The target is a nucleotide-binding universal stress protein of the UspA family from Flavobacterium.

Target sequence: MQRILVTTDFSANSKKAIRFAIQLASQTNIELLFYNVVVGVSIPSAFSNLHYTPFDALEVKKHQKKLEKFIETIYKDSNLTPINYKCVCELGNGIGNKIISYAKESKADFICVSARGAGVLNKLFGTTSSHLITDSPIPVFVIPNNYRIQPIKTICYASDIENIDMEIREVIALATSVKAKVKVLHYDYAVHLKGDKEKLNALALKYETDDINFHYRKTNPISPLNDQLREGILVMKPSLVVLFTKQNRSWFDRLFEPTTSTDMSFNAKTPLLVFRKKTNKMDTIR

Starting minibinder sequence: SKELLFDLFLASIRDVAQDPDIDVGNPVVKAFDPARKTLVVDMERDDPTGSLSFIEEGSYDGYDYTTTWRQLSVDENNVYRVEVTLKLN

The predicted pose of the binder on its target:
């Protein structure tokens, strides 16, 4: 049984991550850990005469009750049956690091976090989601602020076809578990066309089924690749976009950078799953 | 009471430190003046952009309050010293 750590700060935006997670858990056998980090305040002993007693412990208990009610209300509003979840609040500092640490300790297979919404001062991702995208070794679902709860039916795997044999296995495993179709989207640079069609056709022959389709597109060398990829994803209208990224946040930020207000609609509505590209430590030429 | 006032400051500090838009962490209380209804807190920030001067509204234990945050200094380790003034509404 897979486990997803779903983080919340009780904001309206964080409800979107919870709604996505409960939808995902309705389609496959998943345990949900709803998680809130309570930030501790360091109080030097010089203030002990204020009769301060375990303020942080009381605050954790208060947040625990608040979290339980928050989740119950969201389930009630969704009309989905609550199954197989737990609520956990812990004291911590450095929210992103605490989330990663707890995800490892609890053996979570995924982290689920809200993106910071598109309308927040030209930032698409808040501090926590950005930290997790950059530093988490565990795959991260990032849920945009205009997400509406809906079945997961179509997964777009945006692929550079590098390491596709390893990467597509992760995508197929998820798609099979939720009974979703996979659309593999790849933009091919026109610079090296000789033989590339044979390689792409061989990959399609290897993996294509009624439920897995390849969509190859040629790049326009004048336009940035990120703009072309964003448009291709928008046309596909997927339920979820899967990316495998090196820890280069600047590439990721450029993919989601606004170009016009209408072009942000994909980024504002469609959940994202980010895997870290694995470092190949084996040298094939020794 | 000054104990309640201190608890209201702690509630305000926690709300600010948990706000992902403000991006601060590791708050440490440095001074408390109940007569002036002020508190000094040190906070860490990874990206030293912008000022930590703003107004926050909150509730704790049935009391509604407003805190005014005024940045006093920042050191070479990106530790911000902030004076917080509290008013009950």

All structures and outcomes here are computed, and none has been confirmed by experiment.

## Step 1: Positions 18 and 45

Once p.Gln18Tyr/p.Arg45Met is in the sequence, predicted affinity is far lower. Binder Gln18 hydrogen-bonds to the backbone of target Val37 and rests against Val39, while binder Arg45 has no stable contact. The variant cannot be placed reliably, so a poor fit for the larger tyrosine is only an inference. The starting design stays.

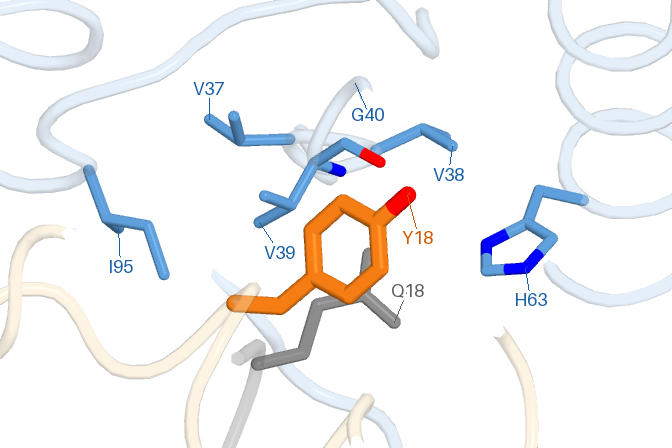
The p.Gln18Tyr edit on the earlier pose, with the old side chain gray, the new one orange and target residues, including Val37 and Val39, blue. Only one of the repeated predictions is pictured each time, with dashes for its possible hydrogen bonds; the description keeps to bonds found in a majority of the models.

## Step 2: Positions 3, 10 and 32

With p.Glu3Val/p.Leu10Ile/p.Phe32Asp, the binder is expected to bind far less tightly. Its Glu3 is peripheral, but Leu10 and Phe32 together cover target Val41, Ile43, Phe47, Leu50 and Phe55. No dependable pose emerges. Burying a carboxylate on this hydrophobic surface is probably costly, and the β-branched isoleucine may also fit poorly.

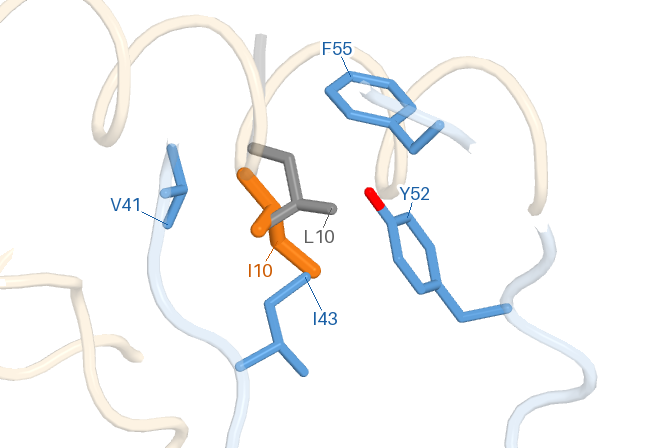
The p.Leu10Ile edit on the earlier pose, with target Val41, Ile43 and Phe55.

## Step 3: Positions 20 and 55

For the p.Pro20Glu/p.Ile55Thr variant, the computed strength of binding grows. Binder Pro20 offers only a backbone hydrogen bond to target Thr127. Glutamate keeps it, pairs its backbone with target Ala118, and hydrogen-bonds through its side chain to Thr127 and Thr128. These threonines lie in a helix just after a loop, where exposed amides would suit a carboxylate, apparently despite nearby target Asp9. Binder position 55 makes no lasting contact either way, so Glu20 is the likelier cause. Both edits carry forward.

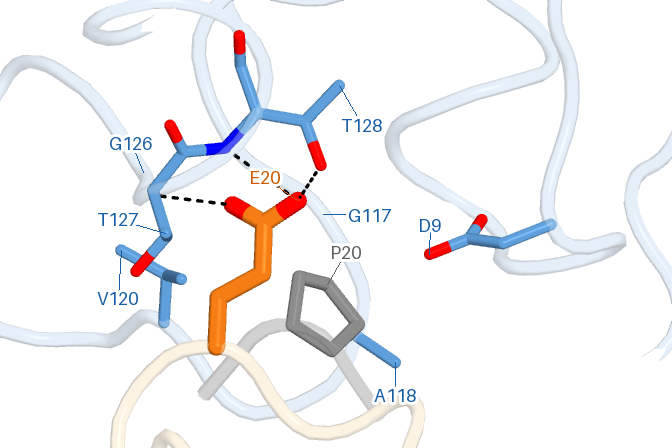
The p.Pro20Glu edit with target Asp9, Ala118, Thr127 and Thr128.

## Step 4: Positions 13, 20 and 56

Modeling suggests that, with p.Ile13Thr/p.Glu20Pro/p.Glu56Asp, the binder loses affinity. The restored proline merely leans on target Ser11, and the glutamate's hydrogen bonds are gone, which plausibly explains the loss. Binder Thr13 still meets target Val41, and binder position 56 remains unengaged.

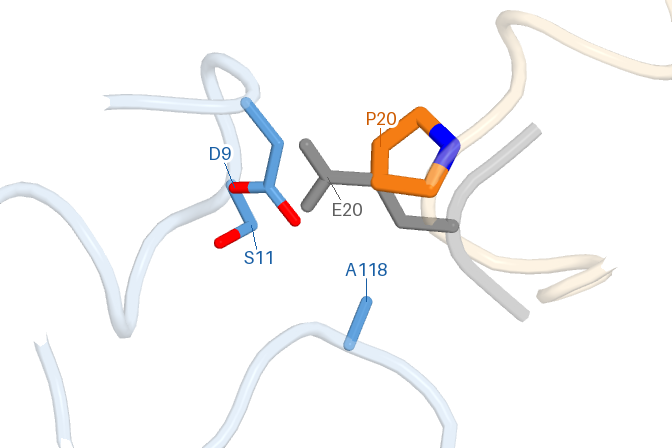
The p.Glu20Pro edit, with the old binder overlaid on the new pose, near target Asp9, Ser11 and Ala118.

## Step 5: Positions 14 and 60

In predicted binding, p.Arg14Leu/p.Tyr60His makes the binder inferior to the best design so far. Binder Arg14 lies against target Phe55 and Glu59, and binder Tyr60 hydrogen-bonds to target Glu59 and Lys62. Shorter side chains may not reach, and a positive charge is lost beside an acidic patch, but the variant's pose is too uncertain to tell.

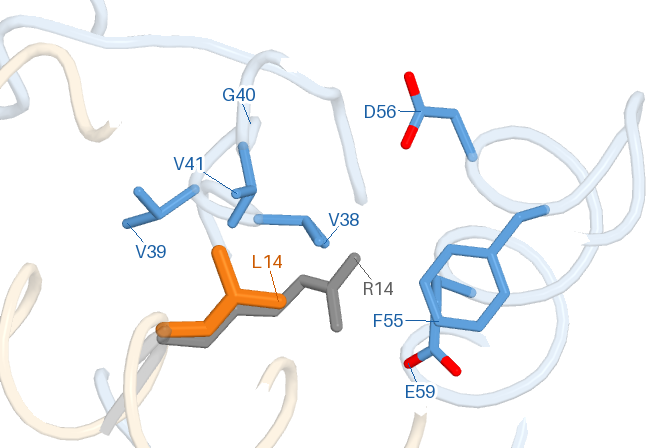
The p.Arg14Leu edit on the earlier pose, with target Phe55, Asp56 and Glu59.

## Step 6: Positions 25 and 88

Once p.Gly25Asp/p.Leu88Glu is in place, modeled affinity is higher. Binder Gly25 has no regular partner, whereas aspartate hydrogen-bonds to target Asn93 and the backbone of Gly94. A short polar side chain seems well matched to this loop. Binder position 88 stays out of contact, though an indirect contribution is possible. Both edits are kept.

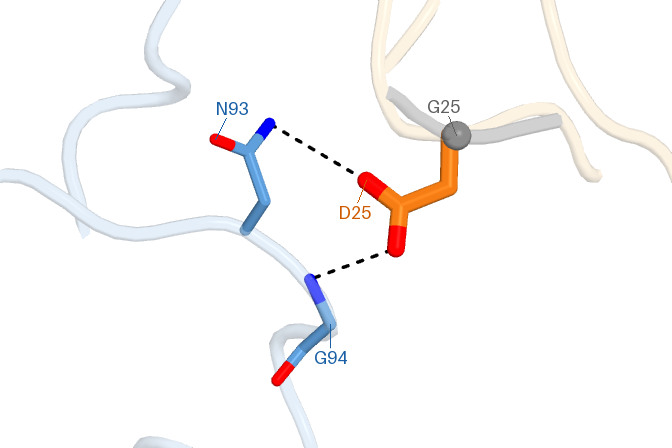
The p.Gly25Asp edit with target Asn93 and Gly94.

## Step 7: Positions 7, 10 and 32

With p.Asp7Trp/p.Leu10Phe/p.Phe32Gln, binding is expected to be much weaker. Binder Asp7 and Leu10 both touch target Phe55, and binder Phe32 covers target Phe47 and Leu50. The complex is no longer well defined. The new rings may crowd one part of the hydrophobic surface while glutamine leaves another poorly covered.

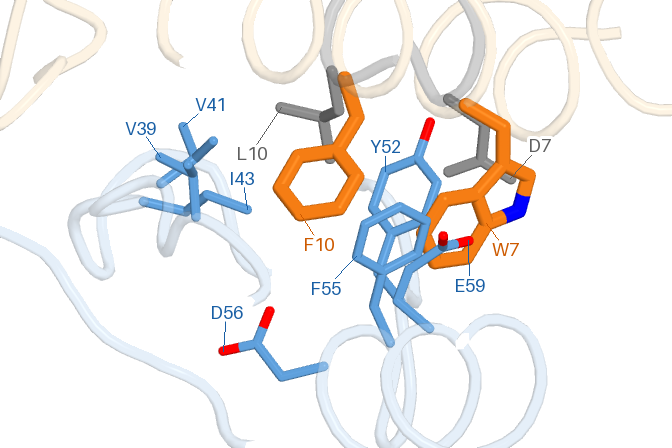
The p.Asp7Trp/p.Leu10Phe edits on the earlier pose, with target Val41, Ile43 and Phe55.

## Step 8: Positions 10, 20 and 61

For the p.Leu10Glu/p.Glu20Val/p.Asp61Glu variant, predicted binding strength shrinks sharply. There is no trustworthy pose to inspect, but binder Glu10 would bring charge against target Val41 and Ile43, and valine's side chain cannot hydrogen-bond to target Thr127 and Thr128. Binder position 61 retains the charge needed for its salt bridge to target Lys62, making it a less likely culprit.

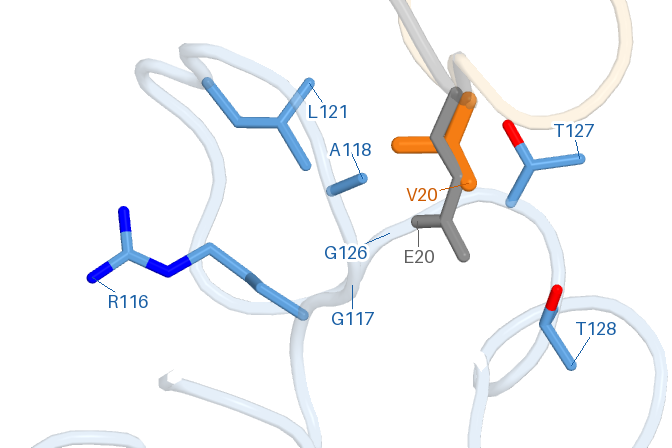
The p.Glu20Val edit on the earlier pose, with target Ala118, Thr127 and Thr128.

## Step 9: Positions 4 and 20

Modeling suggests that p.Leu4Ile/p.Glu20Arg costs the binder a great deal of affinity. Arginine gives up the hold on target Thr127 and Thr128 and finds no stable replacement. The pose shifts, and contacts with target Val39, Ile43 and Asn93 are lost. Binder position 4 is off the interface throughout, which points to the charge reversal.

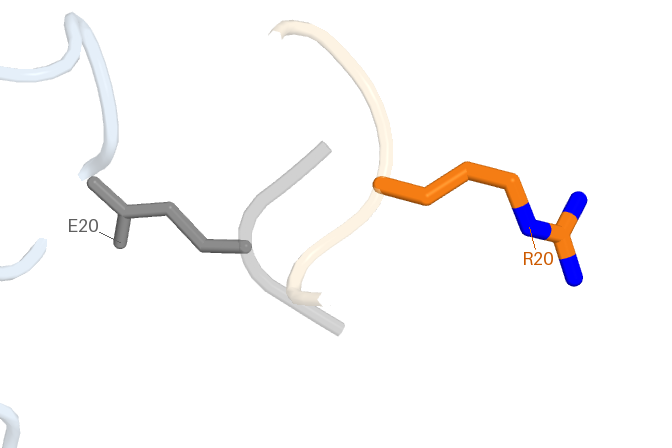
The p.Glu20Arg edit, with the old binder overlaid on the new pose and no target residue near enough to draw.

## Step 10: Positions 3 and 7

As for binding, p.Glu3Asp/p.Asp7Asn is predicted to leave the binder inferior to the best design so far. Binder position 3 still grazes target Leu50, and binder position 7 still meets target Phe55. Binder Tyr60 stops packing against target Glu59, but the contacts offer no clear explanation.

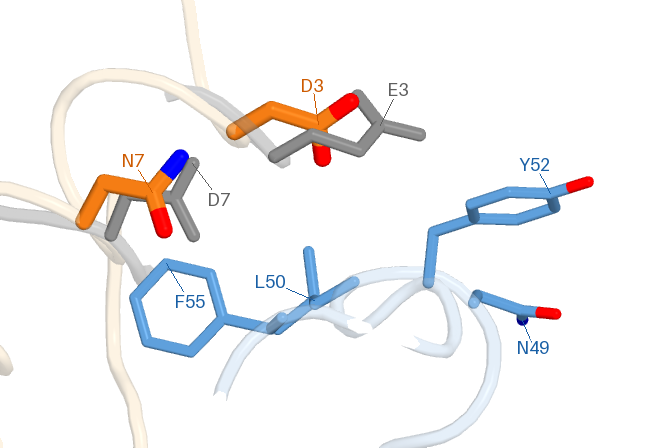
The p.Glu3Asp/p.Asp7Asn edits with target Leu50 and Phe55.

## Step 11: Positions 3 and 17

Once p.Glu3Trp/p.Ala17Leu is introduced, computed affinity is lower. The binder moves to another site, its position 3 leaving target Leu50 for a patch including Tyr189, Leu225 and Trp251. Binder Ala17 sits against target Val39, whereas leucine only brushes Ile222. Leucine may be too large for the original site, or tryptophan may favor the other one.

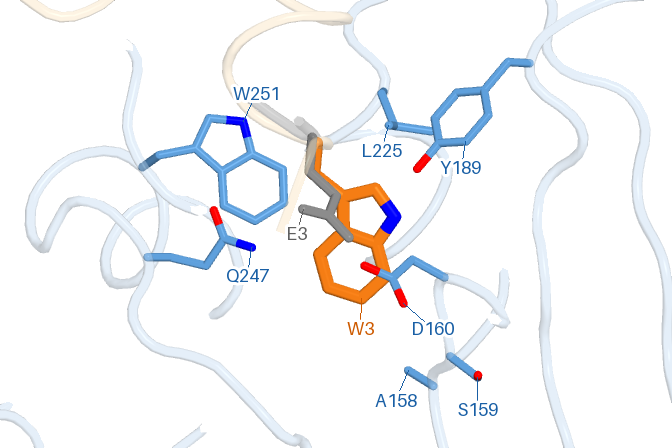
The p.Glu3Trp edit, with the old binder overlaid on the new pose, near target Tyr189, Leu225 and Trp251.

## Step 12: Positions 7, 15 and 61

With p.Asp7Lys/p.Asp15Glu/p.Asp61Glu, the binder is expected to bind more tightly. Its longer Glu61 keeps the salt bridge to target Lys62 and now also packs against it. Binder Lys7 keeps the contact with target Phe55, which its aliphatic stem may suit, while binder position 15 stays free. The added packing may outweigh lost contacts with target Leu50 and Asn93, but no single edit can be credited. All three carry forward.

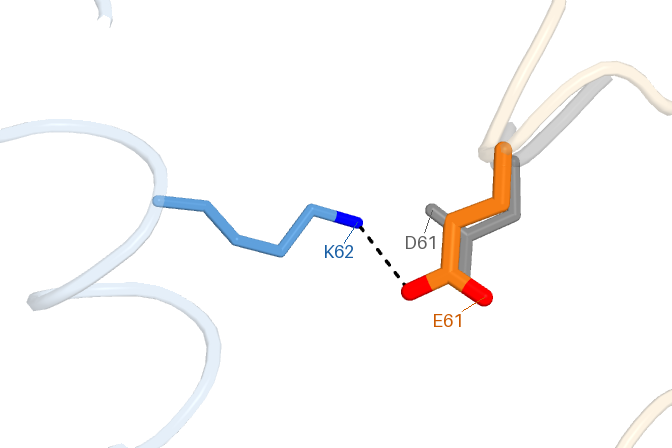
The p.Asp61Glu edit with target Lys62.

## Step 13: Positions 19 and 31

For the p.Asp19Phe/p.Ala31Ile variant, predicted binding strength stays about the same. Phenylalanine settles against target Ala118 and Gly119, which aspartate only skims, and binder position 31 remains marginal to target Phe47. Extra hydrophobic bulk here seems to buy little, and the edits are not kept.

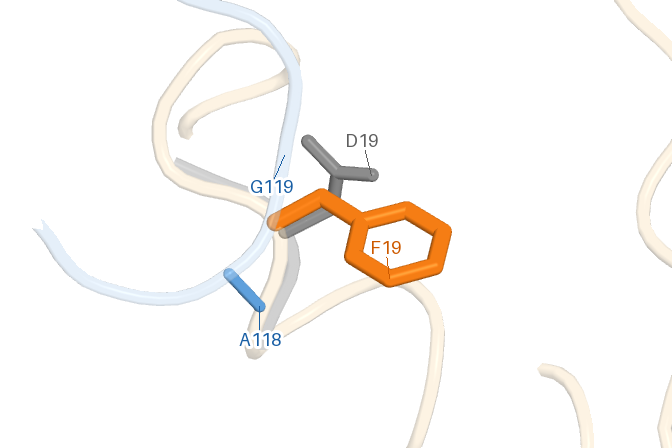
The p.Asp19Phe edit with target Ala118 and Gly119.

## Step 14: Positions 23, 30 and 57

Modeling suggests that, with p.Asp23Val/p.Lys30Ser/p.Glu57Thr, the binder gains affinity. Before and after, its positions 23 and 30 scarcely reach target Thr127 and Phe47, respectively, and its position 57 has no partner. The effect looks indirect: binder Asp21 gains a salt bridge to target Arg116 and a hydrogen bond to the Val120 backbone. Removing a neighboring negative charge may help the binder loop settle. All three edits are retained.

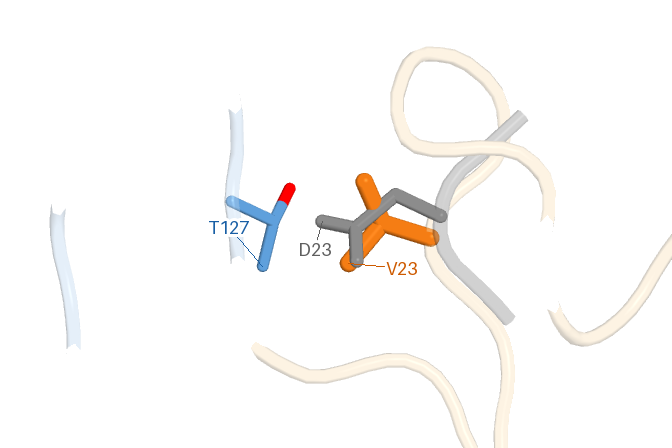
The p.Asp23Val edit with target Thr127.

## Step 15: Positions 6, 20 and 32

In modeled binding, p.Phe6Ser/p.Glu20Arg/p.Phe32Leu makes the binder far inferior to the best design so far. Serine loses the packing against target Ile43 and Phe55 and hardly reaches Leu50, while leucine keeps only Phe47. Arginine touches target Asp9 and Thr128 without the glutamate's hydrogen bonds, and binder Asp21 loses its salt bridge. Both hydrophobic and polar losses probably contribute.

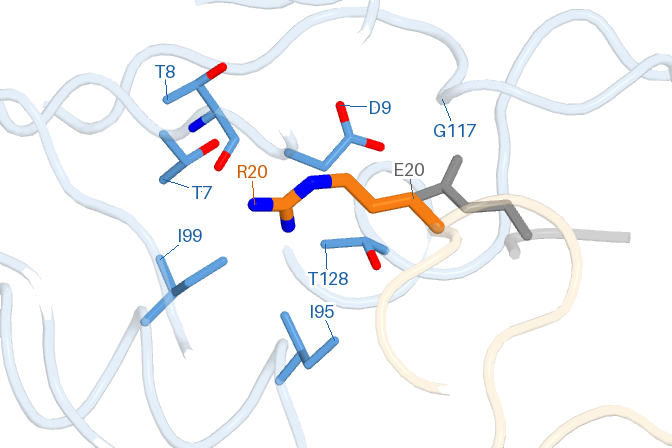
The p.Glu20Arg edit with target Asp9, Gly117 and Thr128.

## What this target wants

The best design overall comes from step 14 and includes the edits of steps 3, 6 and 12. It is predicted to bind far better than the start, with a confidently modeled interface.

Final sequence: SKELLFKLFLASIREVAQDEDIVVDNPVVSAFDPARKTLVVDMERDDPTGSLSFTETGSYEGYDYTTTWRQLSVDENNVYRVEVTLKEN

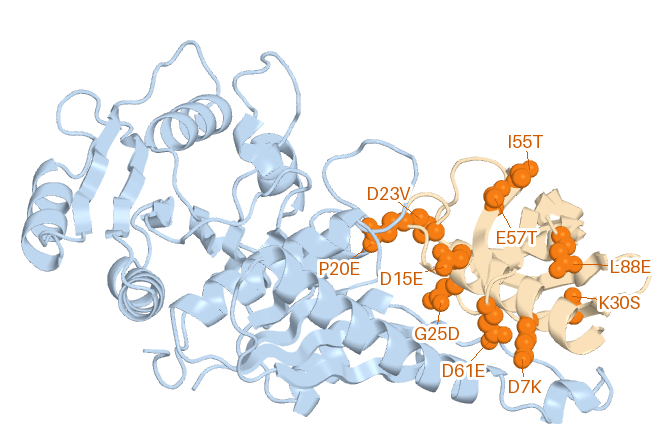
The final complex, with the target pale blue, the binder pale orange and side chains that differ from the start as orange spheres.

The predictions favor hydrophobic cover for target Val39, Val41, Ile43, Phe47, Leu50 and Phe55, supplied by the binder's aromatic Phe6 and Phe32, aliphatic Leu10 and Ile13, and small Ala17. Alongside, binder Pro27 and Val29 pair backbone to backbone with target Ser42.

They also favor an acidic binder loop. Glu20, at target Thr127 and Thr128, has the strongest support, since every variant replacing it fares worse, though always alongside other edits. Binder Asp21 engages target Arg116, and binder Asp25 meets target Asn93 and Gly94. The target's helical Asp56, Glu59 and Lys62 are matched by long polar or charged side chains at binder Arg14, Tyr60 and Glu61.

Judging from combined edits, the predictions disfavor replacing binder Leu10, making positions 6 or 32 smaller or polar, shortening Arg14 and Tyr60, and adding bulk at positions 3, 17 or 18.